# Nanobody mutants against an alphaproteobacterial MPN domain-containing protein

Target sequence: MRPEAMEFRNFASGYGVWLSSTAIDTILATAAQAGSRETGGILIGRYDAEGWVAEITEATSKPRGSRAGWWWFRRGTTGLRELLAARWADGYHYLGEWHYHPNGSPAPSGTDIFSMRKISVDPAYQCPEPVLVIIGGRPPQQWQLSVSVVRRETLVSLSHA

Starting nanobody, numbered sequentially: EVQLVESGGGLVQAGGSLRLSCAASGRTFSIYGMGWFRQAPGKERTFVARIFMEVDPAYYADSVKGRFTISRDNAKNTVYLQMNSLKPEDTAIYYCAANVETPQGQTTLYWGQGTQVTVSS

A model of the two together, with the target as the first chain:
């Protein structure tokens, strides 16, 4: 049974994130397969007709052969550019990243926040408000998500609606 | 603290054009992004377009892509909405909105009072 889509909002800022059931399923399955190891991927989607809402339609798993964790997004854009170019042809964009904190809190780490801030100012990503999704706990039995919009100067936490 | 003032609304025949402006004023704040929403009579407010003040991406609702263009003038803290090929269904109150970072480091969405656009057949 696939999980239902989830919506997160921060009404004061106007930011929102909609996670599709397909994206959540990928995140859960990838994190469950990783067990006690960190893993992650990128979030792809578009902004919806409701404005400041990022509609996340796709999450990736970690590319085959990559080191554990999310260091691969720190290396810039070579493999990511090819993937994103294909998606941009269809009207979909890089919107952020997801990370897995095994047996841990879904709270973003300082390293997570720092890396997302660098992405927010890097023109190659064309994503000034990247979304950060952290899954904690031990999927599939017990897990929690946090969703944030991260910018150069701020982090805005969103609440499940 | 931040005030948004829309202008440029009015009555126009279908197929015509209008240019809306939204100027931000008030105490010194960082304005991160600005955009336009609209509300037709009896309907919910809906997204039209959004632009960021320091980076290039602009975003549009599907219903206005190719007809509307959002642009900015950072020296004046002003955003514009060029509306071409107007249709009666574009009739609405158009609201400006801005993402502002306060001196306390909070991000807040501010709204203007709105400007009426009426497109007659």

All structures and binding outcomes here are computed predictions, not measurements.

## 1. G35K

Q: Is predicted binding weaker or stronger with G35K?

A: Weaker. The binder's Gly35, in CDR1, only grazes target Trp52, and the mutant cannot be placed reliably on the target. Glycine has no side chain, so a long, charged lysine may not fit here.

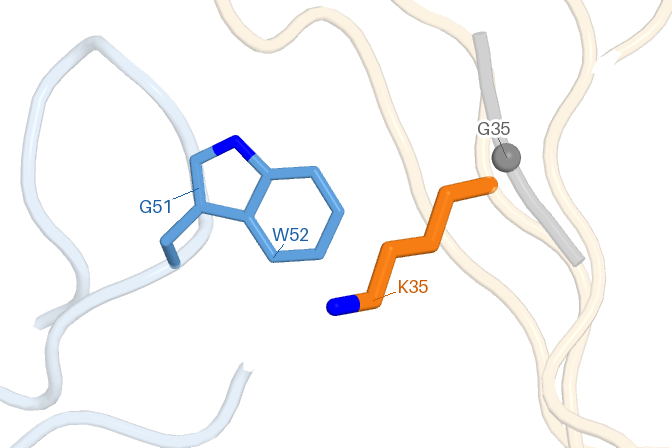
G35K near target Gly51 and Trp52, with the old side chain gray, the new one orange and target residues blue. Each close-up shows one of several predicted models, with close polar atoms joined by dashes; some don't hold up in repeat predictions, and the text doesn't count them.

## 2. Y32F/R50N

Q: Does modelled binding get worse or better with Y32F/R50N?

A: Worse, most likely. In CDR1, Tyr32 hydrogen-bonds to the target's Pro128 backbone and packs against its Glu129 and Arg151. In CDR2, Arg50 rests on target Trp52 and forms a salt bridge with Glu129. The mutations remove a hydroxyl and a positive charge. Either loss could explain the uncertain pose.

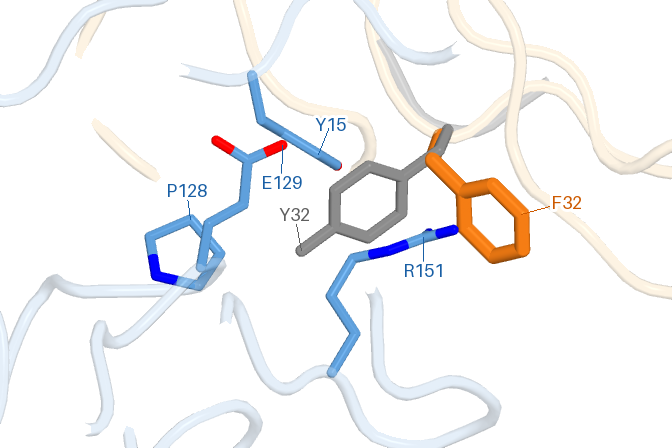
Y32F, overlaid on the earlier pose, near target Pro128, Glu129 and Arg151.

## 3. Y32V/G35F

Q: Could Y32V/G35F cost the binder some of its predicted grip?

A: Yes, the grip loosens, and no dependable pose emerges. Valine lacks the ring and hydroxyl that Tyr32 brings to the target's Pro128 region, while phenylalanine may crowd the space beside target Trp52.

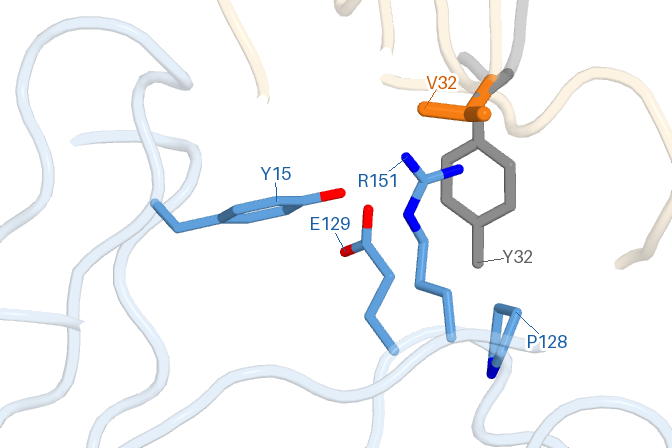
Y32V, overlaid on the earlier pose, near target Tyr15, Pro128 and Arg151.

## 4. V55I/L109K

Q: Weaker or stronger in the prediction: the binder with V55I/L109K?

A: Weaker. Val55, in CDR2, packs on target Pro128. Leu109, in CDR3, lies against target Ser13 and makes a backbone-to-backbone hydrogen bond with the target's Ala12. Isoleucine adds a little bulk and lysine adds charge, but the mutant's placement is too uncertain to show which matters.

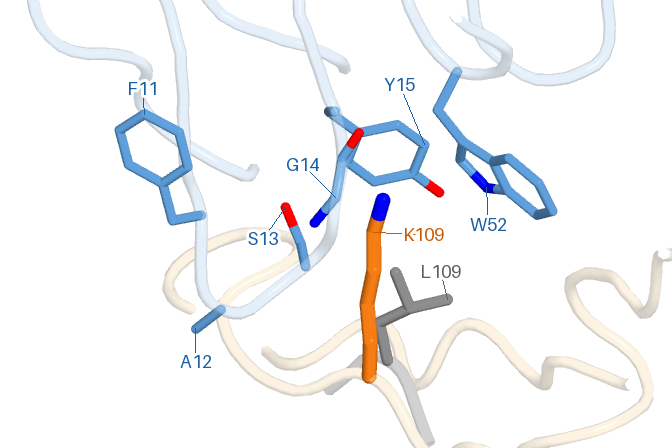
L109K, superimposed on the earlier pose, near target Ala12, Ser13 and Trp52.

## 5. L109E

Q: Is binding expected to get worse or better with L109E?

A: Worse, most likely, and the pose is unresolved. Glutamate could in principle keep the backbone bond to target Ala12. This single mutation therefore suggests that leucine's compact, nonpolar side chain matters, perhaps by seating CDR3 against target Ser13.

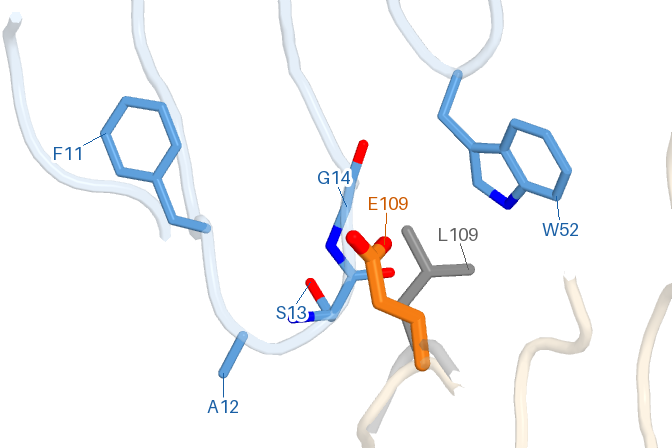
L109E, superimposed on the earlier pose, near target Ala12, Ser13 and Trp52.

## 6. G35E/L109W

Q: Could G35E/L109W loosen the modelled grip?

A: Yes, it loosens, with no trustworthy pose. Glutamate puts bulk and charge where Gly35 skims target Trp52. Tryptophan is hydrophobic like Leu109, but may be too large to lie against target Ser13.

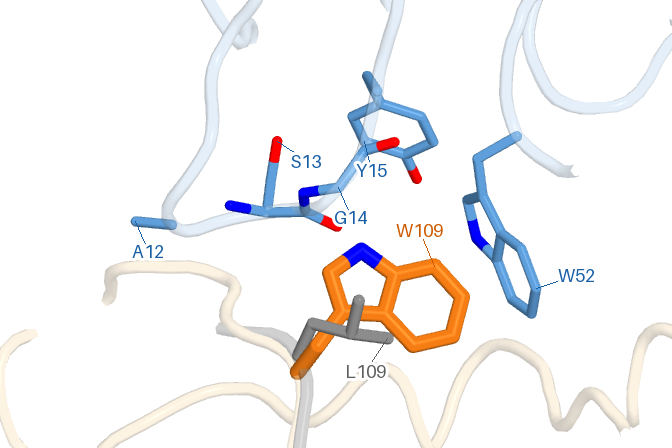
L109W, set on the earlier pose, near target Ala12, Ser13 and Trp52.

## 7. N99L/T107W

Q: Is the binder with N99L/T107W predicted to be weaker or stronger?

A: Weaker. In CDR3, Asn99 hydrogen-bonds to the target's Ser13 backbone and to its Trp52, on which it also packs. Thr107 touches target Ser13 and hydrogen-bonds to target Arg151. Leucine's side chain cannot hydrogen-bond, and tryptophan is far larger than threonine. Either might explain why the mutant finds no clear position.

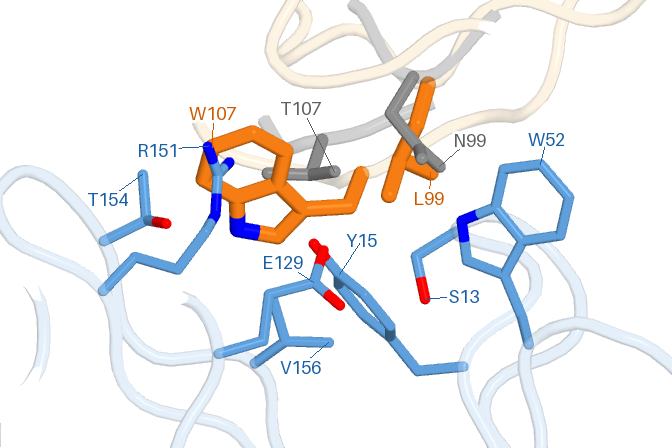
N99L/T107W, set on the earlier pose, near target Ser13, Trp52 and Arg151.

## 8. R50G/G105S

Q: Does computed binding get worse or better with R50G/G105S?

A: Worse, most likely, and the pose is in doubt. Glycine removes the side chain with which Arg50 reaches target Trp52 and Glu129. Gly105, in CDR3, only brushes target Thr154, though serine could restrict the loop's shape.

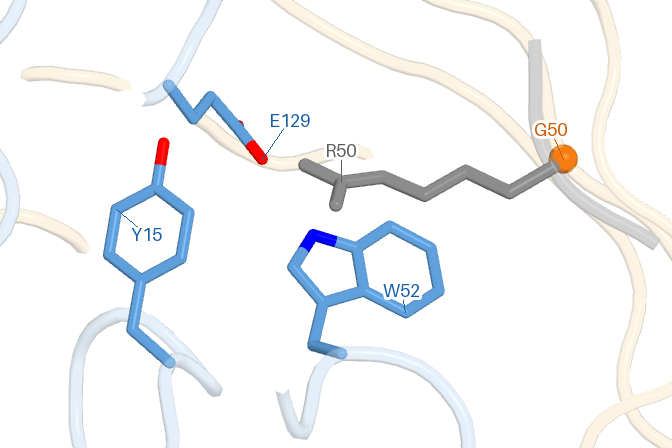
R50G, overlaid on the earlier pose, near target Tyr15, Trp52 and Glu129.

## 9. Y59M/E101Q

Q: Could Y59M/E101Q cost the binder some of its expected hold?

A: Yes, the hold weakens. Tyr59, in CDR2, packs on target Tyr47, while Glu101, in CDR3, sits loosely by target Arg151, Glu153 and Thr154. Methionine replaces a ring with a flexible chain, and glutamine removes a negative charge near the arginine. No reliable pose shows what either does.

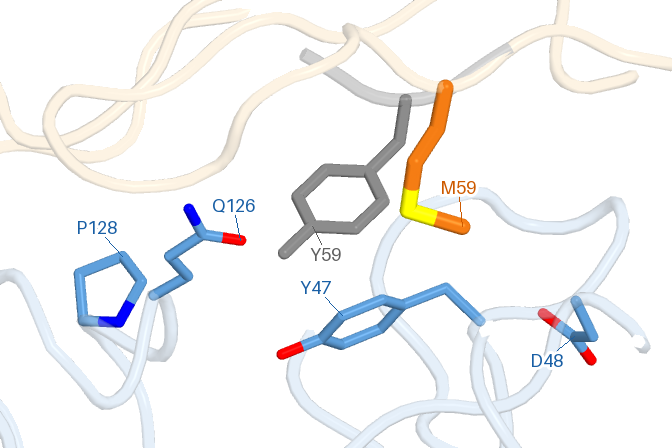
Y59M near target Tyr47, Asp48, Gln126 and Pro128.

## 10. R50Q/L109R

Q: Weaker or stronger, as modelled: the binder with R50Q/L109R?

A: Weaker, and its placement is unclear. Glutamine cannot replace Arg50's salt bridge to target Glu129, and arginine brings length and charge to Leu109's spot by target Ser13. Both changes plausibly hurt.

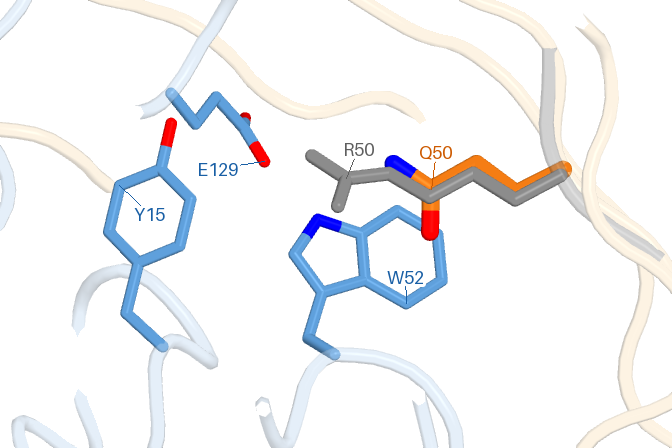
R50Q, overlaid on the earlier pose, near target Tyr15, Trp52 and Glu129.

## 11. Y32R/F52Y

Q: Does predicted binding get worse or better with Y32R/F52Y?

A: Worse, most likely, without a convincing pose. Tyr32 and the binder's Phe52, in CDR2, both meet target Pro128 and Glu129. Arginine at 32 might pair with that glutamate, but gives up the ring and sits near the like-charged target Arg151. The added hydroxyl at 52 may lack room.

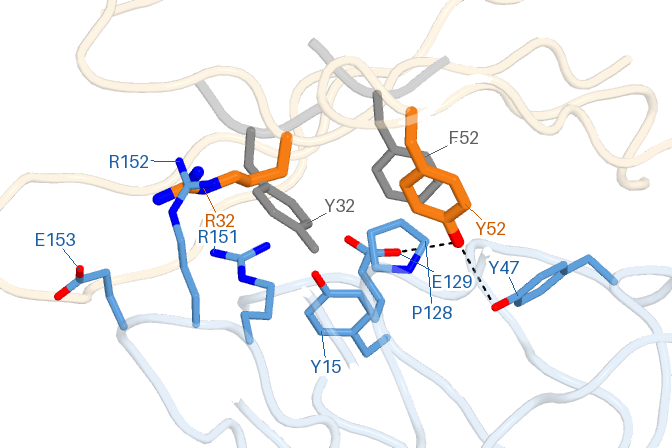
Y32R/F52Y near target Pro128, Glu129 and Arg151.

## 12. Y32E/F52N

Q: Could Y32E/F52N loosen the computed grip?

A: Yes, it loosens, and the pose is uncertain. Aromatic rings pack well against proline, and this mutant loses both of those beside target Pro128. Glutamate at 32 may also repel target Glu129.

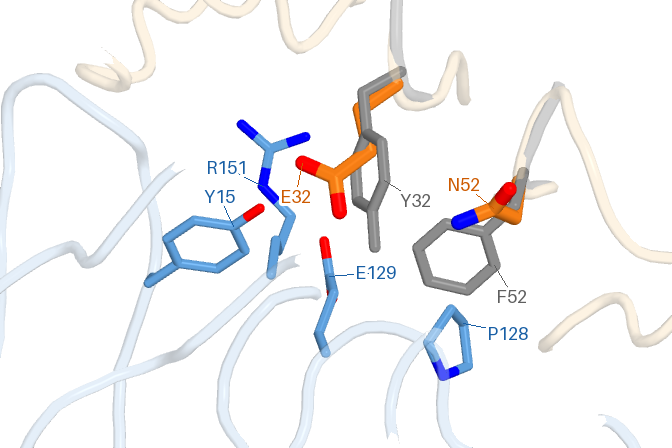
Y32E/F52N, superimposed on the earlier pose, near target Pro128, Glu129 and Arg151.

## 13. G35F/E101Y

Q: Should we expect weaker or stronger binding with G35F/E101Y?

A: Weaker, with no settled pose. Phenylalanine may overfill Gly35's space by target Trp52, while tyrosine replaces the acid near target Arg151 with a bulky, neutral ring. The starting nanobody remains the best design so far.

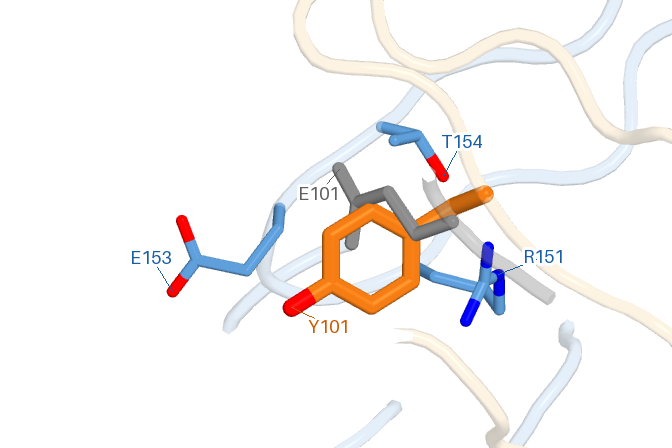
E101Y, set on the earlier pose, near target Arg151, Glu153 and Thr154.

## 14. P57I/E101D

Q: Does modelled binding get worse or better with P57I/E101D?

A: Better, most likely. In CDR2, Pro57 packs on target Pro128, whereas Ile57 reaches target Gln126 as well. Asp101 forms a salt bridge with target Arg151, which Glu101 only grazes. The shorter acid apparently places its charge more suitably. Neither mutation is tested alone, so the credit cannot be divided. Both are carried forward.

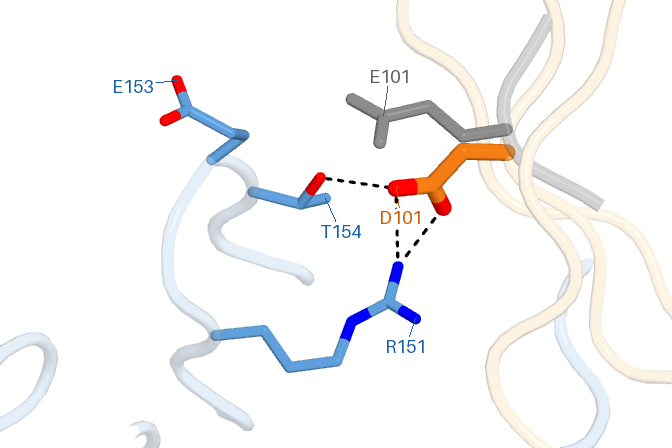
E101D near target Arg151, Glu153 and Thr154.

## 15. T107A/T108K

Q: Could T107A/T108K cost the best design so far some of its predicted grip?

A: No, the grip tightens. In CDR3, Thr107 hydrogen-bonds to the target's Ser13 backbone and Arg151, but Ala107 makes only glancing contacts. Lys108, like Thr108, merely brushes target Ala12 and Ser13.

The gains lie elsewhere. The binder's Asn99 and Val100 backbone now hydrogen-bond to target Arg151, and Arg50 to the target's Gly51 backbone, although framework Asp62 loses its salt bridge with target Arg46. A smaller residue at 107 may let CDR3 settle around Arg151, but the mutations are not tested separately. Both are kept.

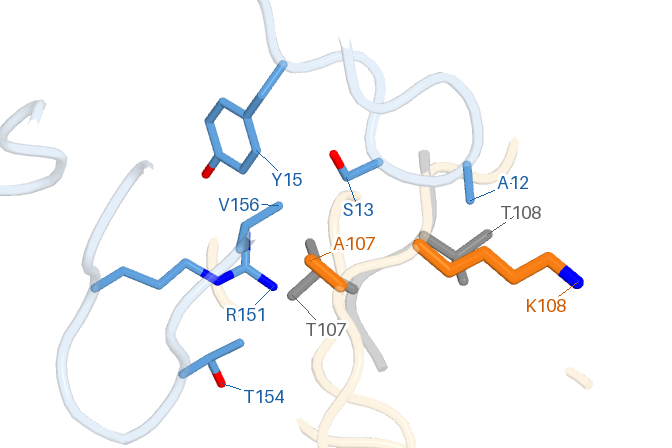
T107A/T108K near target Ala12, Ser13, Tyr15 and Arg151.

## 16. I31D/I57Y

Q: Is predicted binding weaker or stronger with I31D/I57Y?

A: Weaker than in the best design so far. Neither residue at 31, in CDR1, touches the target consistently, and Tyr57 packs on target Gln126 and Pro128 as Ile57 does. However, Tyr32 loses its hydrogen bond to the Pro128 backbone and its packing on target Glu129. Val100 also loses its bond to target Arg151, while Asn99 gains contact with target Tyr15. Either mutation may shift the loops, and both are dropped.

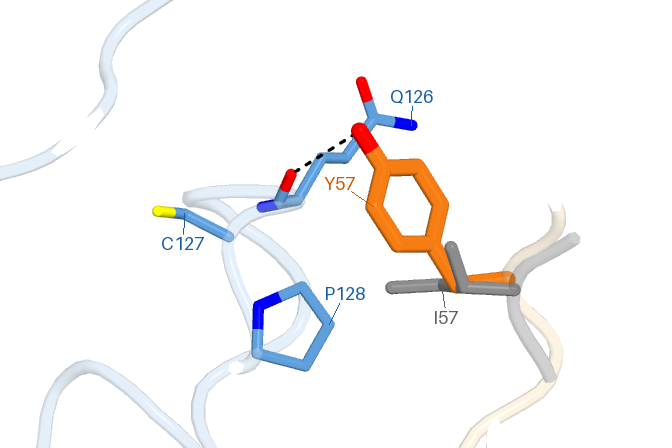
I57Y near target Gln126, Cys127 and Pro128.

## 17. Y59M

Q: Is binding expected to get worse or better with Y59M alone?

A: Better, most likely, and the mutation is kept. Met59 packs on target Tyr47, as Tyr59 does. Tyr32 shifts its packing from target Glu129 to Pro128, and Asn99 stops packing on target Trp52. These contacts do not clearly explain the gain. The poorer prediction for mutant 9 may reflect E101Q or the different background.

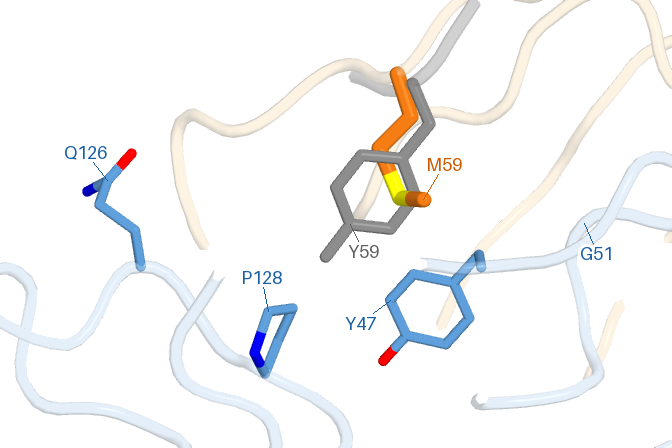
Y59M near target Tyr47, Gly51, Gln126 and Pro128.

## The overall best design

Mutant 17 carries P57I/Y59M/E101D/T107A/T108K. Its predicted binding is far better than the starting nanobody's, and its interface is modelled with confidence.

Final sequence: EVQLVESGGGLVQAGGSLRLSCAASGRTFSIYGMGWFRQAPGKERTFVARIFMEVDIAMYADSVKGRFTISRDNAKNTVYLQMNSLKPEDTAIYYCAANVDTPQGQAKLYWGQGTQVTVSS

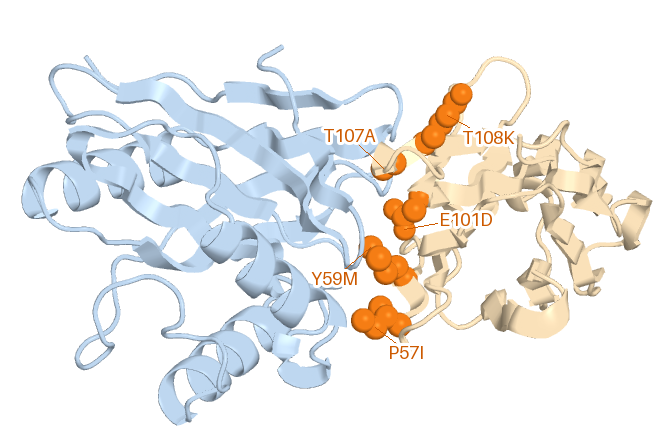
The final complex, with the target pale blue, the binder pale orange and side chains that differ from the start as orange spheres.

## What this target wants from a binder

The predictions favor aromatic and hydrophobic side chains around target Pro128, supplied by the binder's Tyr32, Phe52, Val55 and Ile57. Tyr32 also hydrogen-bonds to that proline's backbone.

They favor opposite charges for the target's Glu129 and Arg151: arginine at binder position 50 and a short acid at 101. Asp101 also hydrogen-bonds to target Thr154, while Asn99 and the Val100 backbone add bonds to Arg151. Alanine at 107, with lysine at 108, suits this arrangement.

Target Trp52 is covered by the binder's Phe37, Arg50 and Leu109. Leu109 and framework Phe47 make backbone bonds to target Ala12 and Ala49, respectively, and methionine at 59 suits target Tyr47.

The predictions argue against lysine at 35 and glutamate at 109, each unfavorable alone. With less certainty, since these changes come in pairs, they also discourage other large residues at 35, other replacements for Leu109, and giving up Tyr32, Arg50, Phe52 or Asn99.